Substitutions in a nanobody against inorganic pyrophosphatase

The target is inorganic pyrophosphatase from Agrobacterium fabrum.

Target sequence: MRIDAISIGKNPPDDINVIVEVPVGGHPIKYEMDKDAGALIVDRFLYTPMTYPGNYGFVPHTLSDDGDPIDVLICNTRPLVPGCVINVRPIGVMIMEDDGGKDEKILAVPAPKLTQRYDKVHNYTDLPEITLKQIEHFFEHYKDLEPGKWVKMGGWQDVDVAKKLIVEAIERYKTQG

Starting nanobody, numbered sequentially rather than by an antibody scheme: QVQLVESGGGVVQPGRSLRLSCAASGFTIGDYRTGWYRQAPGKQRELVASIAKRINYTNYADSVKGRFTISRDNSKNTMYLQMNSLKPEDTAVYYCATYEKWGAFKSYYWGQGTQVTVSS

Predicted structure:
Amino acid sequence: MRIDAISIGKNPPDDINVIVEVPVGGHPIKYEMDKDAGALIVDRFLYTPMTYPGNYGFVPHTLSDDGDPIDVLICNTRPLVPGCVINVRPIGVMIMEDDGGKDEKILAVPAPKLTQRYDKVHNYTDLPEITLKQIEHFFEHYKDLEPGKWVKMGGWQDVDVAKKLIVEAIERYKTQG
Amino acid sequence: QVQLVESGGGVVQPGRSLRLSCAASGFTIGDYRTGWYRQAPGKQRELVASIAKRINYTNYADSVKGRFTISRDNSKNTMYLQMNSLKPEDTAVYYCATYEKWGAFKSYYWGQGTQVTVSS
């Protein structure tokens, strides 16, 4: 896979491409590519029995404040294949803090051309409250069994804040490499 | 045993320079994404600079761009932070850390920290 060849999307931040790392309902399993064998090797399991509440991935050619590409949680219910690229639109951002500092997770839905299911979802507040609570619960607790790890939730921000963070991450990537 | 040991902190006047070192033992520092973080009294720990595993791709906090430089010497298993044009707001405990990220999971291993104080 040539990650550098995958575009950010046609009209960022309104539409963006996400490379999926973990499917919805997936357990946190770390895989490594063995270049010589051409196979994925299981590297590590997390101890938590929890599973991801959405498809999780990152936006190529972005650099957030924490030095990683922007992270995205995609609020659809069908598990996606790790390594696939999906076009999405942002609907909000979850603010958190962990032992490494401030952290943000963009919340998104699949783009309209892929499905009409989310046509009435424009901001995170358009999702059921219990869905938002499930997402918060996962991120707050999935590290509980890992020694010395912690997460503090900082709440949700609307889609305009999410889009601003995406634009800033695009610009940071261009100026820092 | 895995260990990260910071050194090079101290008290300096504004405008001066310091060079921090982070010596790794028990693992190869170039195999991990590694960075410098700082925590001022009453504030959250923040990323200052990071360097990618195996390559020299670096990232800097906006507040230190153009003044600080992160580097890595794999032959000495050591990471450095060159801090130029120091300001009082740079006063903090500076930590080095190795870092793994995959999916939502982030795994940090922290050193003990070294104090940097910039005062006139």

All structures and changes in binding described here are computed predictions, not measurements.

1. Problem: The starting binder has no reliable placement on the target, so its contacts are unknown. Does F105→R, in CDR3, reduce its predicted affinity? Solution: Yes, it reduces it. Exchanging an aromatic ring for a positive charge leaves the placement uncertain, so no contact explains the loss.

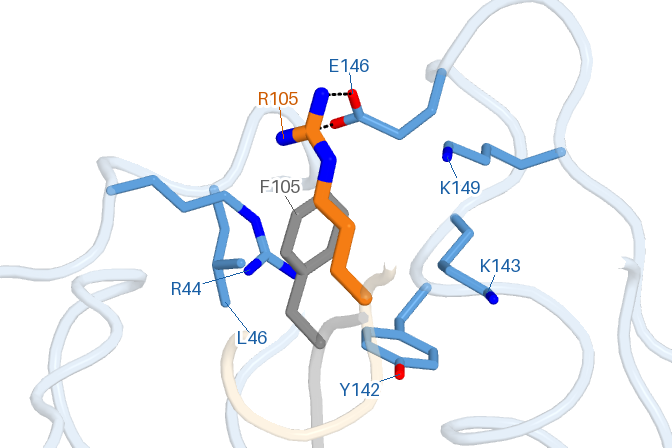
F105→R near target L46, Y142 and E146, with the old side chain gray, the new one orange and target residues blue. These views use one predicted model apiece and draw its polar contacts as dashes; the text goes by what most predictions agree on, which may be fewer bonds.

2. Problem: How does a variant with R33→D in CDR1 and Y108→H in CDR3 fare against the start? Solution: It is predicted to fare worse. The charge at binder position 33 reverses, but neither design docks clearly enough to suggest a cause.

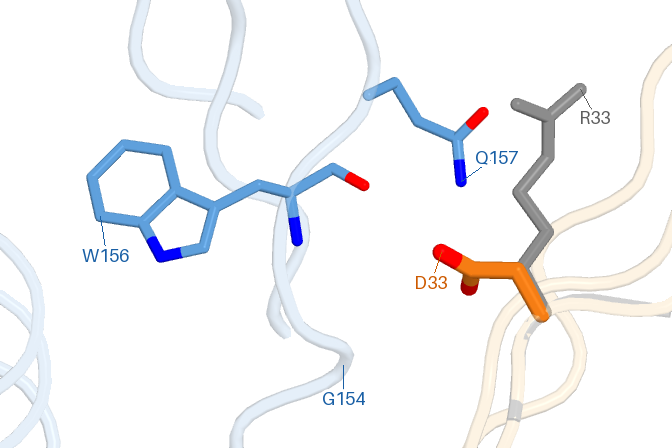
R33→D near target G154, W156 and Q157, with the old binder laid onto the new pose.

3. Problem: Does pairing R33→H with F105→R reduce the starting binder's affinity? Solution: Yes, modelled affinity decreases. Contacts again cannot be assigned, though histidine evidently fails to rescue the arginine substitution.

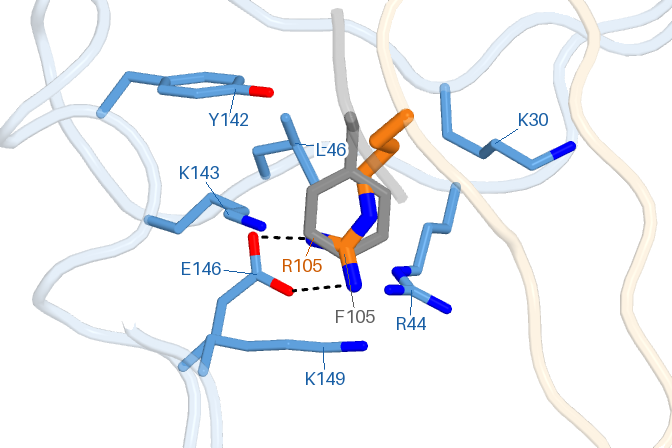
F105→R among target K30, R44, L46 and Y142.

4. Problem: Can I55→N in CDR2, together with F105→R, be regarded as beneficial? Solution: No, the pair is predicted to be detrimental, and the start remains the current lead. No dependable pose emerges, but all three variants carrying R105 lose, suggesting that arginine suits this position poorly.

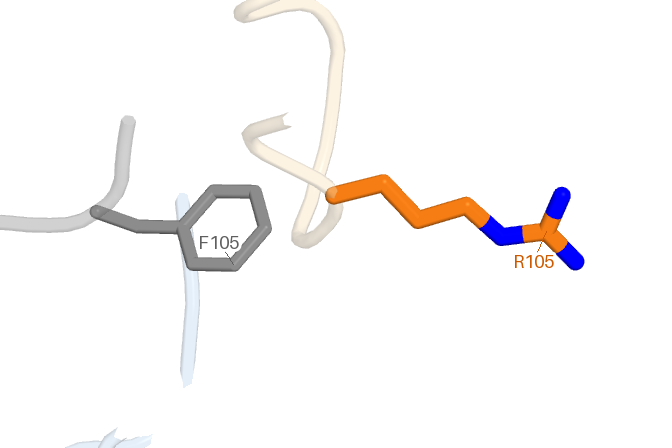
F105→R with the old binder laid onto the new pose and no target residue near enough to draw.

5. Problem: Do R33→H and the CDR3 substitution A104→G, both at residues with unknown contacts, reduce affinity? Solution: No, they raise predicted affinity, and both enter the current lead. The binder now docks in a defined way. Its H33 rests against target G67 and D68, hydrogen-bonding to the latter, while the G104 backbone bonds to target Y56 and Y142. A compact polar ring and a more flexible loop may each help, but their contributions cannot be separated.

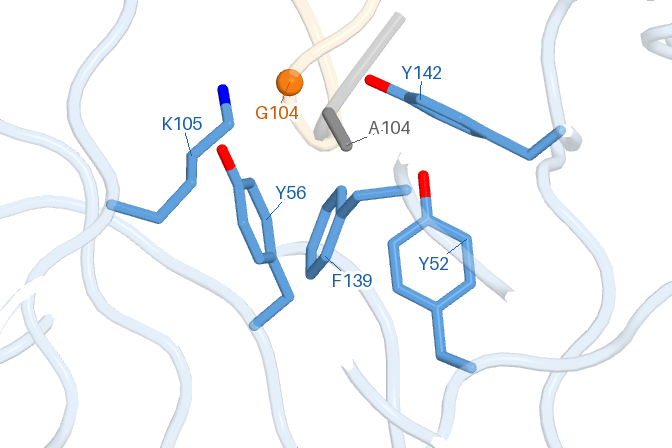
A104→G beside target Y52, Y56 and Y142.

6. Problem: Binder T34, in CDR1, has no lasting target contact, and G104 bonds to target Y56 and Y142. How does T34→M with G104→L fare? Solution: It fares about equally in the prediction, and neither substitution is kept. L104 nestles among target Y52, Y56, F138, F139 and Y142, its backbone bonding to Y52. The pose shifts, however, removing the packing of binder H33 and bringing binder K53 and R54 near the like-charged target K35. These costs may cancel the hydrophobic gain.

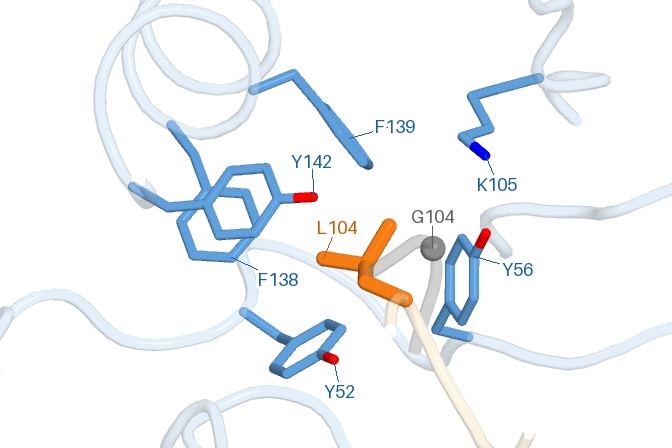
G104→L among target Y52, Y56, F138, F139 and Y142.

7. Problem: The backbone of binder G103, in CDR3, hydrogen-bonds to target E21 and Y52. Does G103→H reduce affinity? Solution: Yes, predicted affinity falls sharply, so glycine stays. The binder no longer has a credible placement, perhaps because a bulky ring cannot fit where the backbone approaches the target so closely.

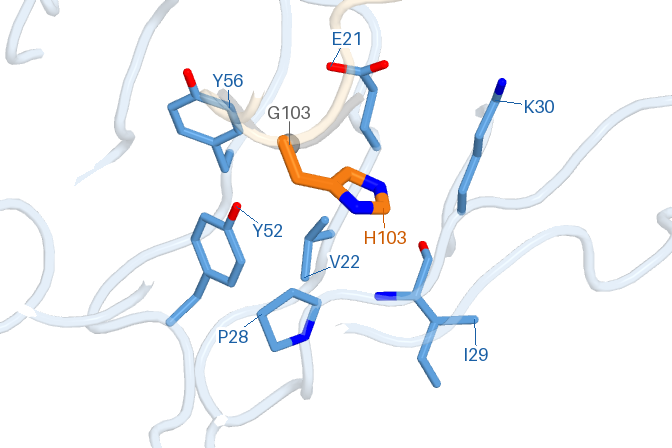
G103→H near target E21, Y52 and Y56.

8. Problem: Binder G103 bonds to target E21 and Y52. Further along CDR3, K106 forms a salt bridge with target D66 and hydrogen bonds with target G100 and K149. Can G103→D with K106→L be considered beneficial? Solution: No, the pair is computed to be highly detrimental and is dropped. Docking becomes uncertain. Adding an acid near target E21 and removing the positive partner of target D66 are both plausible causes.

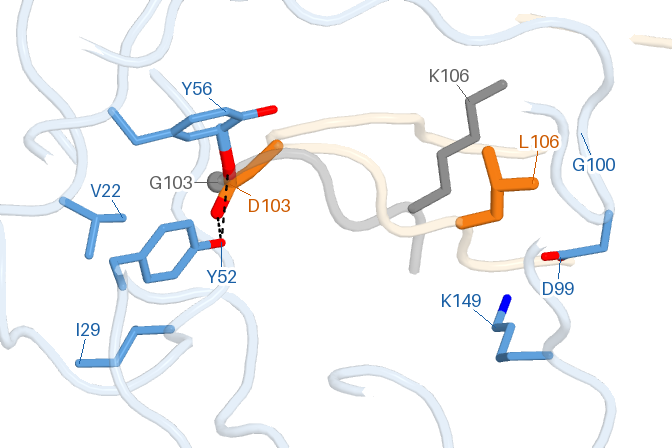
G103→D and K106→L with target Y52, Y56, G100 and K149.

9. Problem: Binder K101, in CDR3, forms salt bridges with target D66, D71 and D103, touches D68 and lies near target K105. Does K101→N reduce affinity? Solution: No, it raises modelled affinity and joins the current lead. N101 hydrogen-bonds to target D66 and still touches D68. Among other adjustments, binder Y57 gains a bond to target R172. A short neutral amide may avoid both repulsion from target K105 and the cost of burying a charge, outweighing the lost salt bridges.

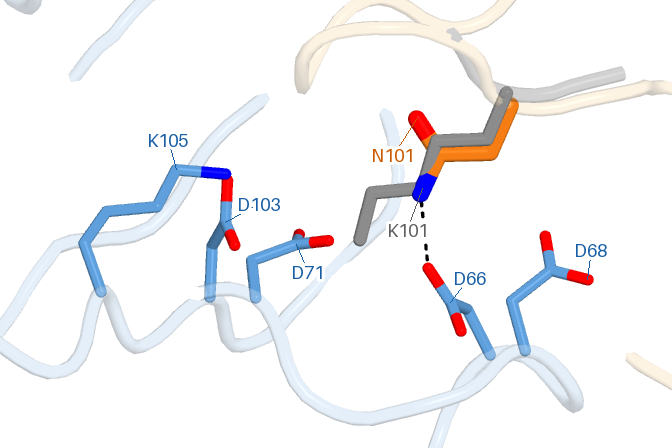
K101→N among target D66, D68, D71, D103 and K105.

10. Problem: Binder Y99, in CDR3, leans on target D66 and bonds to its backbone, while G103 bonds to target E21 and Y52. How does Y99→R with G103→A fare? Solution: It probably fares worse in the prediction and is not kept. R99 adds a salt bridge to target D68, and A103 retains the backbone bonds while touching target Y52 and Y56. Binder H33 loses its hold on target G67 and D68, possibly because arginine competes for that acid.

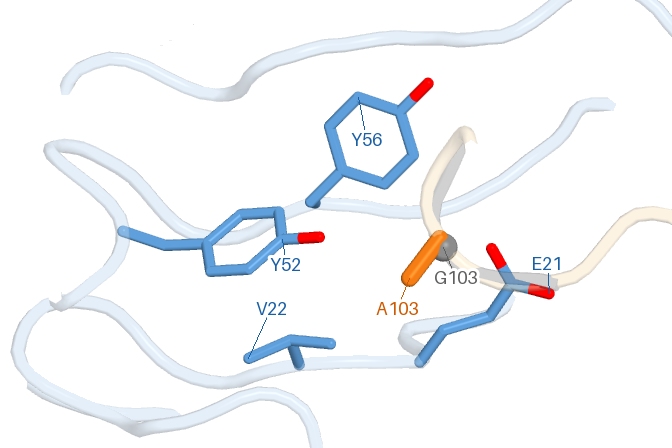
G103→A beside target E21, V22, Y52 and Y56.

11. Problem: Binder W102, in CDR3, lies against target E21, V22, I29, K30 and Y31. Does W102→Y reduce affinity? Solution: No, predicted affinity increases, and tyrosine is carried forward. Y102 keeps these contacts except V22 and hydrogen-bonds to the backbone of target E21 and I29. Its hydroxyl likely adds polar anchoring while the ring preserves most of the packing.

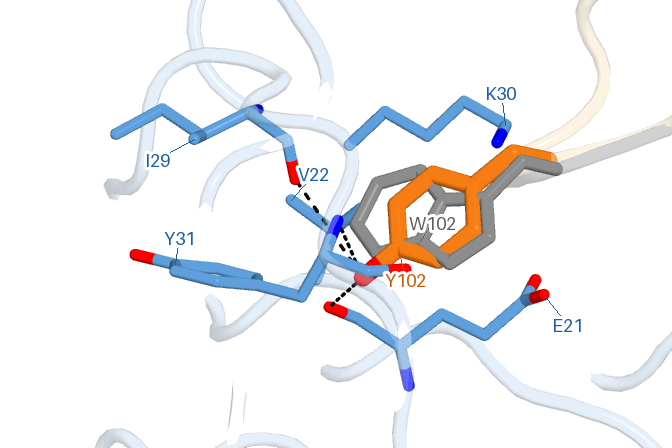
W102→Y against target E21, I29, K30 and Y31.

12. Problem: Binder N101 now bonds to target D66 and D68, and F105 contacts target P28, L46, Y142, K143 and E146. Is N101→K with F105→Y beneficial? Solution: No, it is predicted to be detrimental, and the current lead stands. K101 forms salt bridges with target D66 and D71, while Y105 bonds to target E146 but leaves P28. Trial 9 makes lysine the likelier liability, though tyrosine's own effect is unresolved.

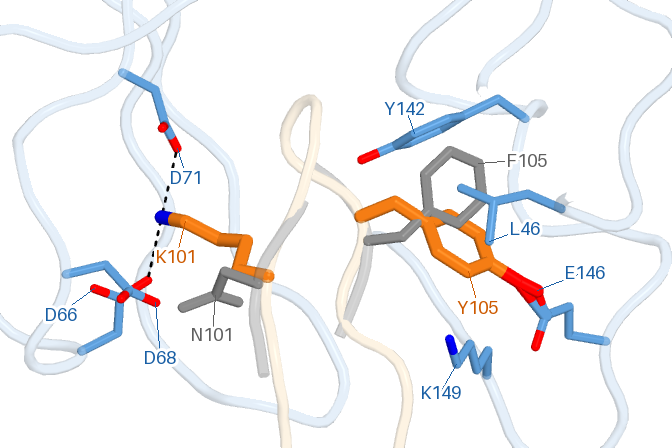
F105→Y and N101→K with target L46, D66, D71 and E146.

13. Problem: In CDR2, binder I55 touches target L63 and Q176, and N59 touches target D65. Do I55→Y and N59→R reduce affinity? Solution: Yes, they greatly reduce computed affinity and are discarded. Y55 meets target L63, Y173 and G177, and R59 forms a salt bridge with target D65. Meanwhile, framework R45 and L47 lose their backbone bonds to target W150 and D99. The larger side chains may lever the framework away.

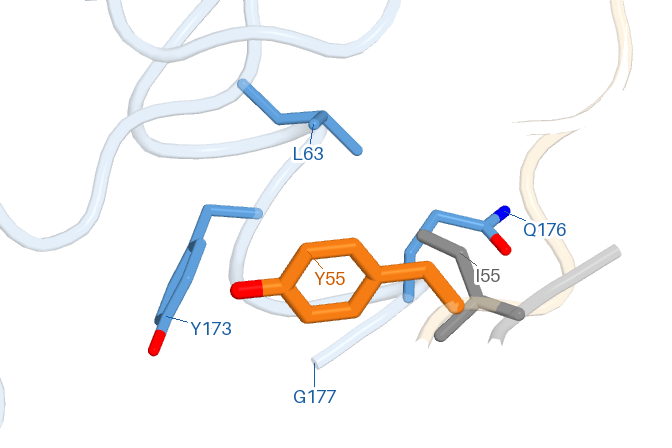
I55→Y near target L63, Y173, Q176 and G177.

14. Problem: Binder Y102 bonds to target E21 and I29 and rests on K30 and Y31, while S107, also in CDR3, only grazes target R44 and K149. How does Y102→W with S107→Y fare? Solution: It is predicted to fare better and becomes the current lead. W102 covers target E21, V22, P28, I29 and K30, and Y107 lies against target K30, R44 and L46. Only Y107 distinguishes this design from the lower-ranked one of trial 9, so it earns the credit, probably by covering underused surface.

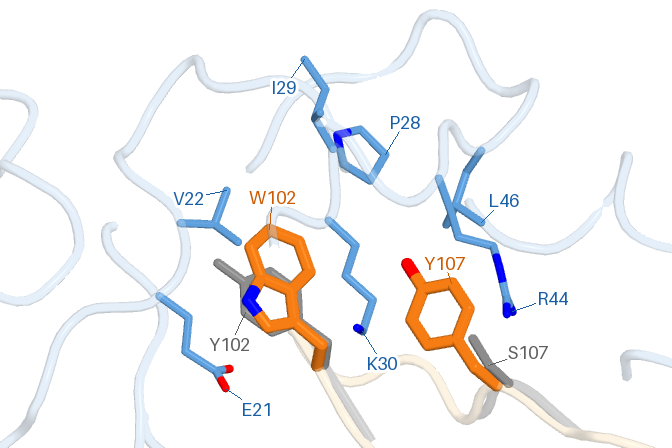
Y102→W and S107→Y with target E21, I29, K30, R44 and L46.

15. Problem: Binder F105 now sits against target L46, K143, E146 and K149. Does F105→W reduce affinity? Solution: Yes, predicted affinity drops steeply, so phenylalanine stays. W105 leaves target K149 but reaches P28, T48 and Y142 and hydrogen-bonds to Y52. These contacts do not explain the loss, although the larger ring might strain the fit.

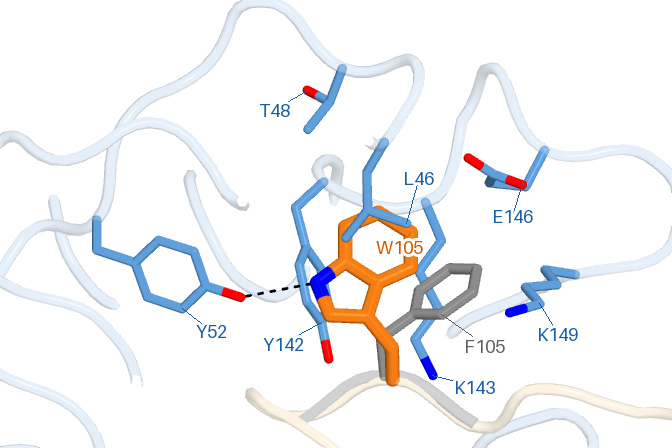
F105→W among target L46, T48, Y52, Y142 and E146.

The best design comes from trial 14. It carries R33→H, K101→N, A104→G and S107→Y, and is predicted to bind far better than the start.

Final sequence: QVQLVESGGGVVQPGRSLRLSCAASGFTIGDYHTGWYRQAPGKQRELVASIAKRINYTNYADSVKGRFTISRDNSKNTMYLQMNSLKPEDTAVYYCATYENWGGFKYYYWGQGTQVTVSS

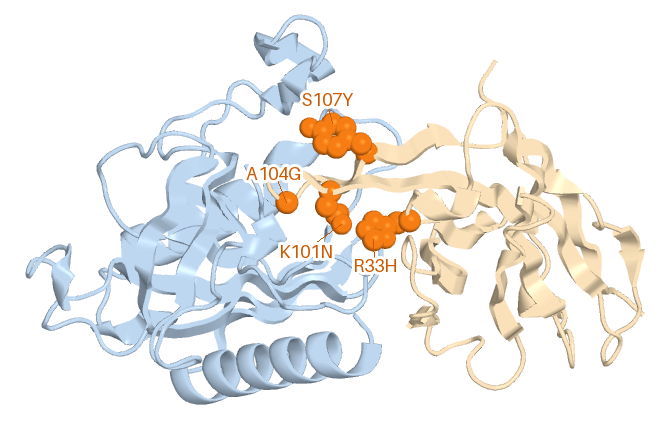
The final complex, with the target pale blue, the binder pale orange and side chains that differ from the start as orange spheres.

The predictions favor an interface carried by CDR3, with aromatic side chains at three binder positions: tyrosine or tryptophan at 102, phenylalanine at 105 and tyrosine at 107. Glycine suits 103, where the backbone bonds to the target, and also 104, although leucine is tolerated there alongside M34. Facing the acidic target loop from D65 to D68, the favored design offers the hydrogen-bonding residues H33, Y57, Y99 and N101, with a salt bridge from K106.

The predictions disfavor lysine at binder position 101, histidine at 103, and arginine or tryptophan at 105. Paired substitutions also caution against combining an acid at 103 with loss of K106, and against CDR2 bulk that may disturb the framework's bonds to target D99 and W150. Extra salt bridges or contacts do not by themselves ensure better predicted binding.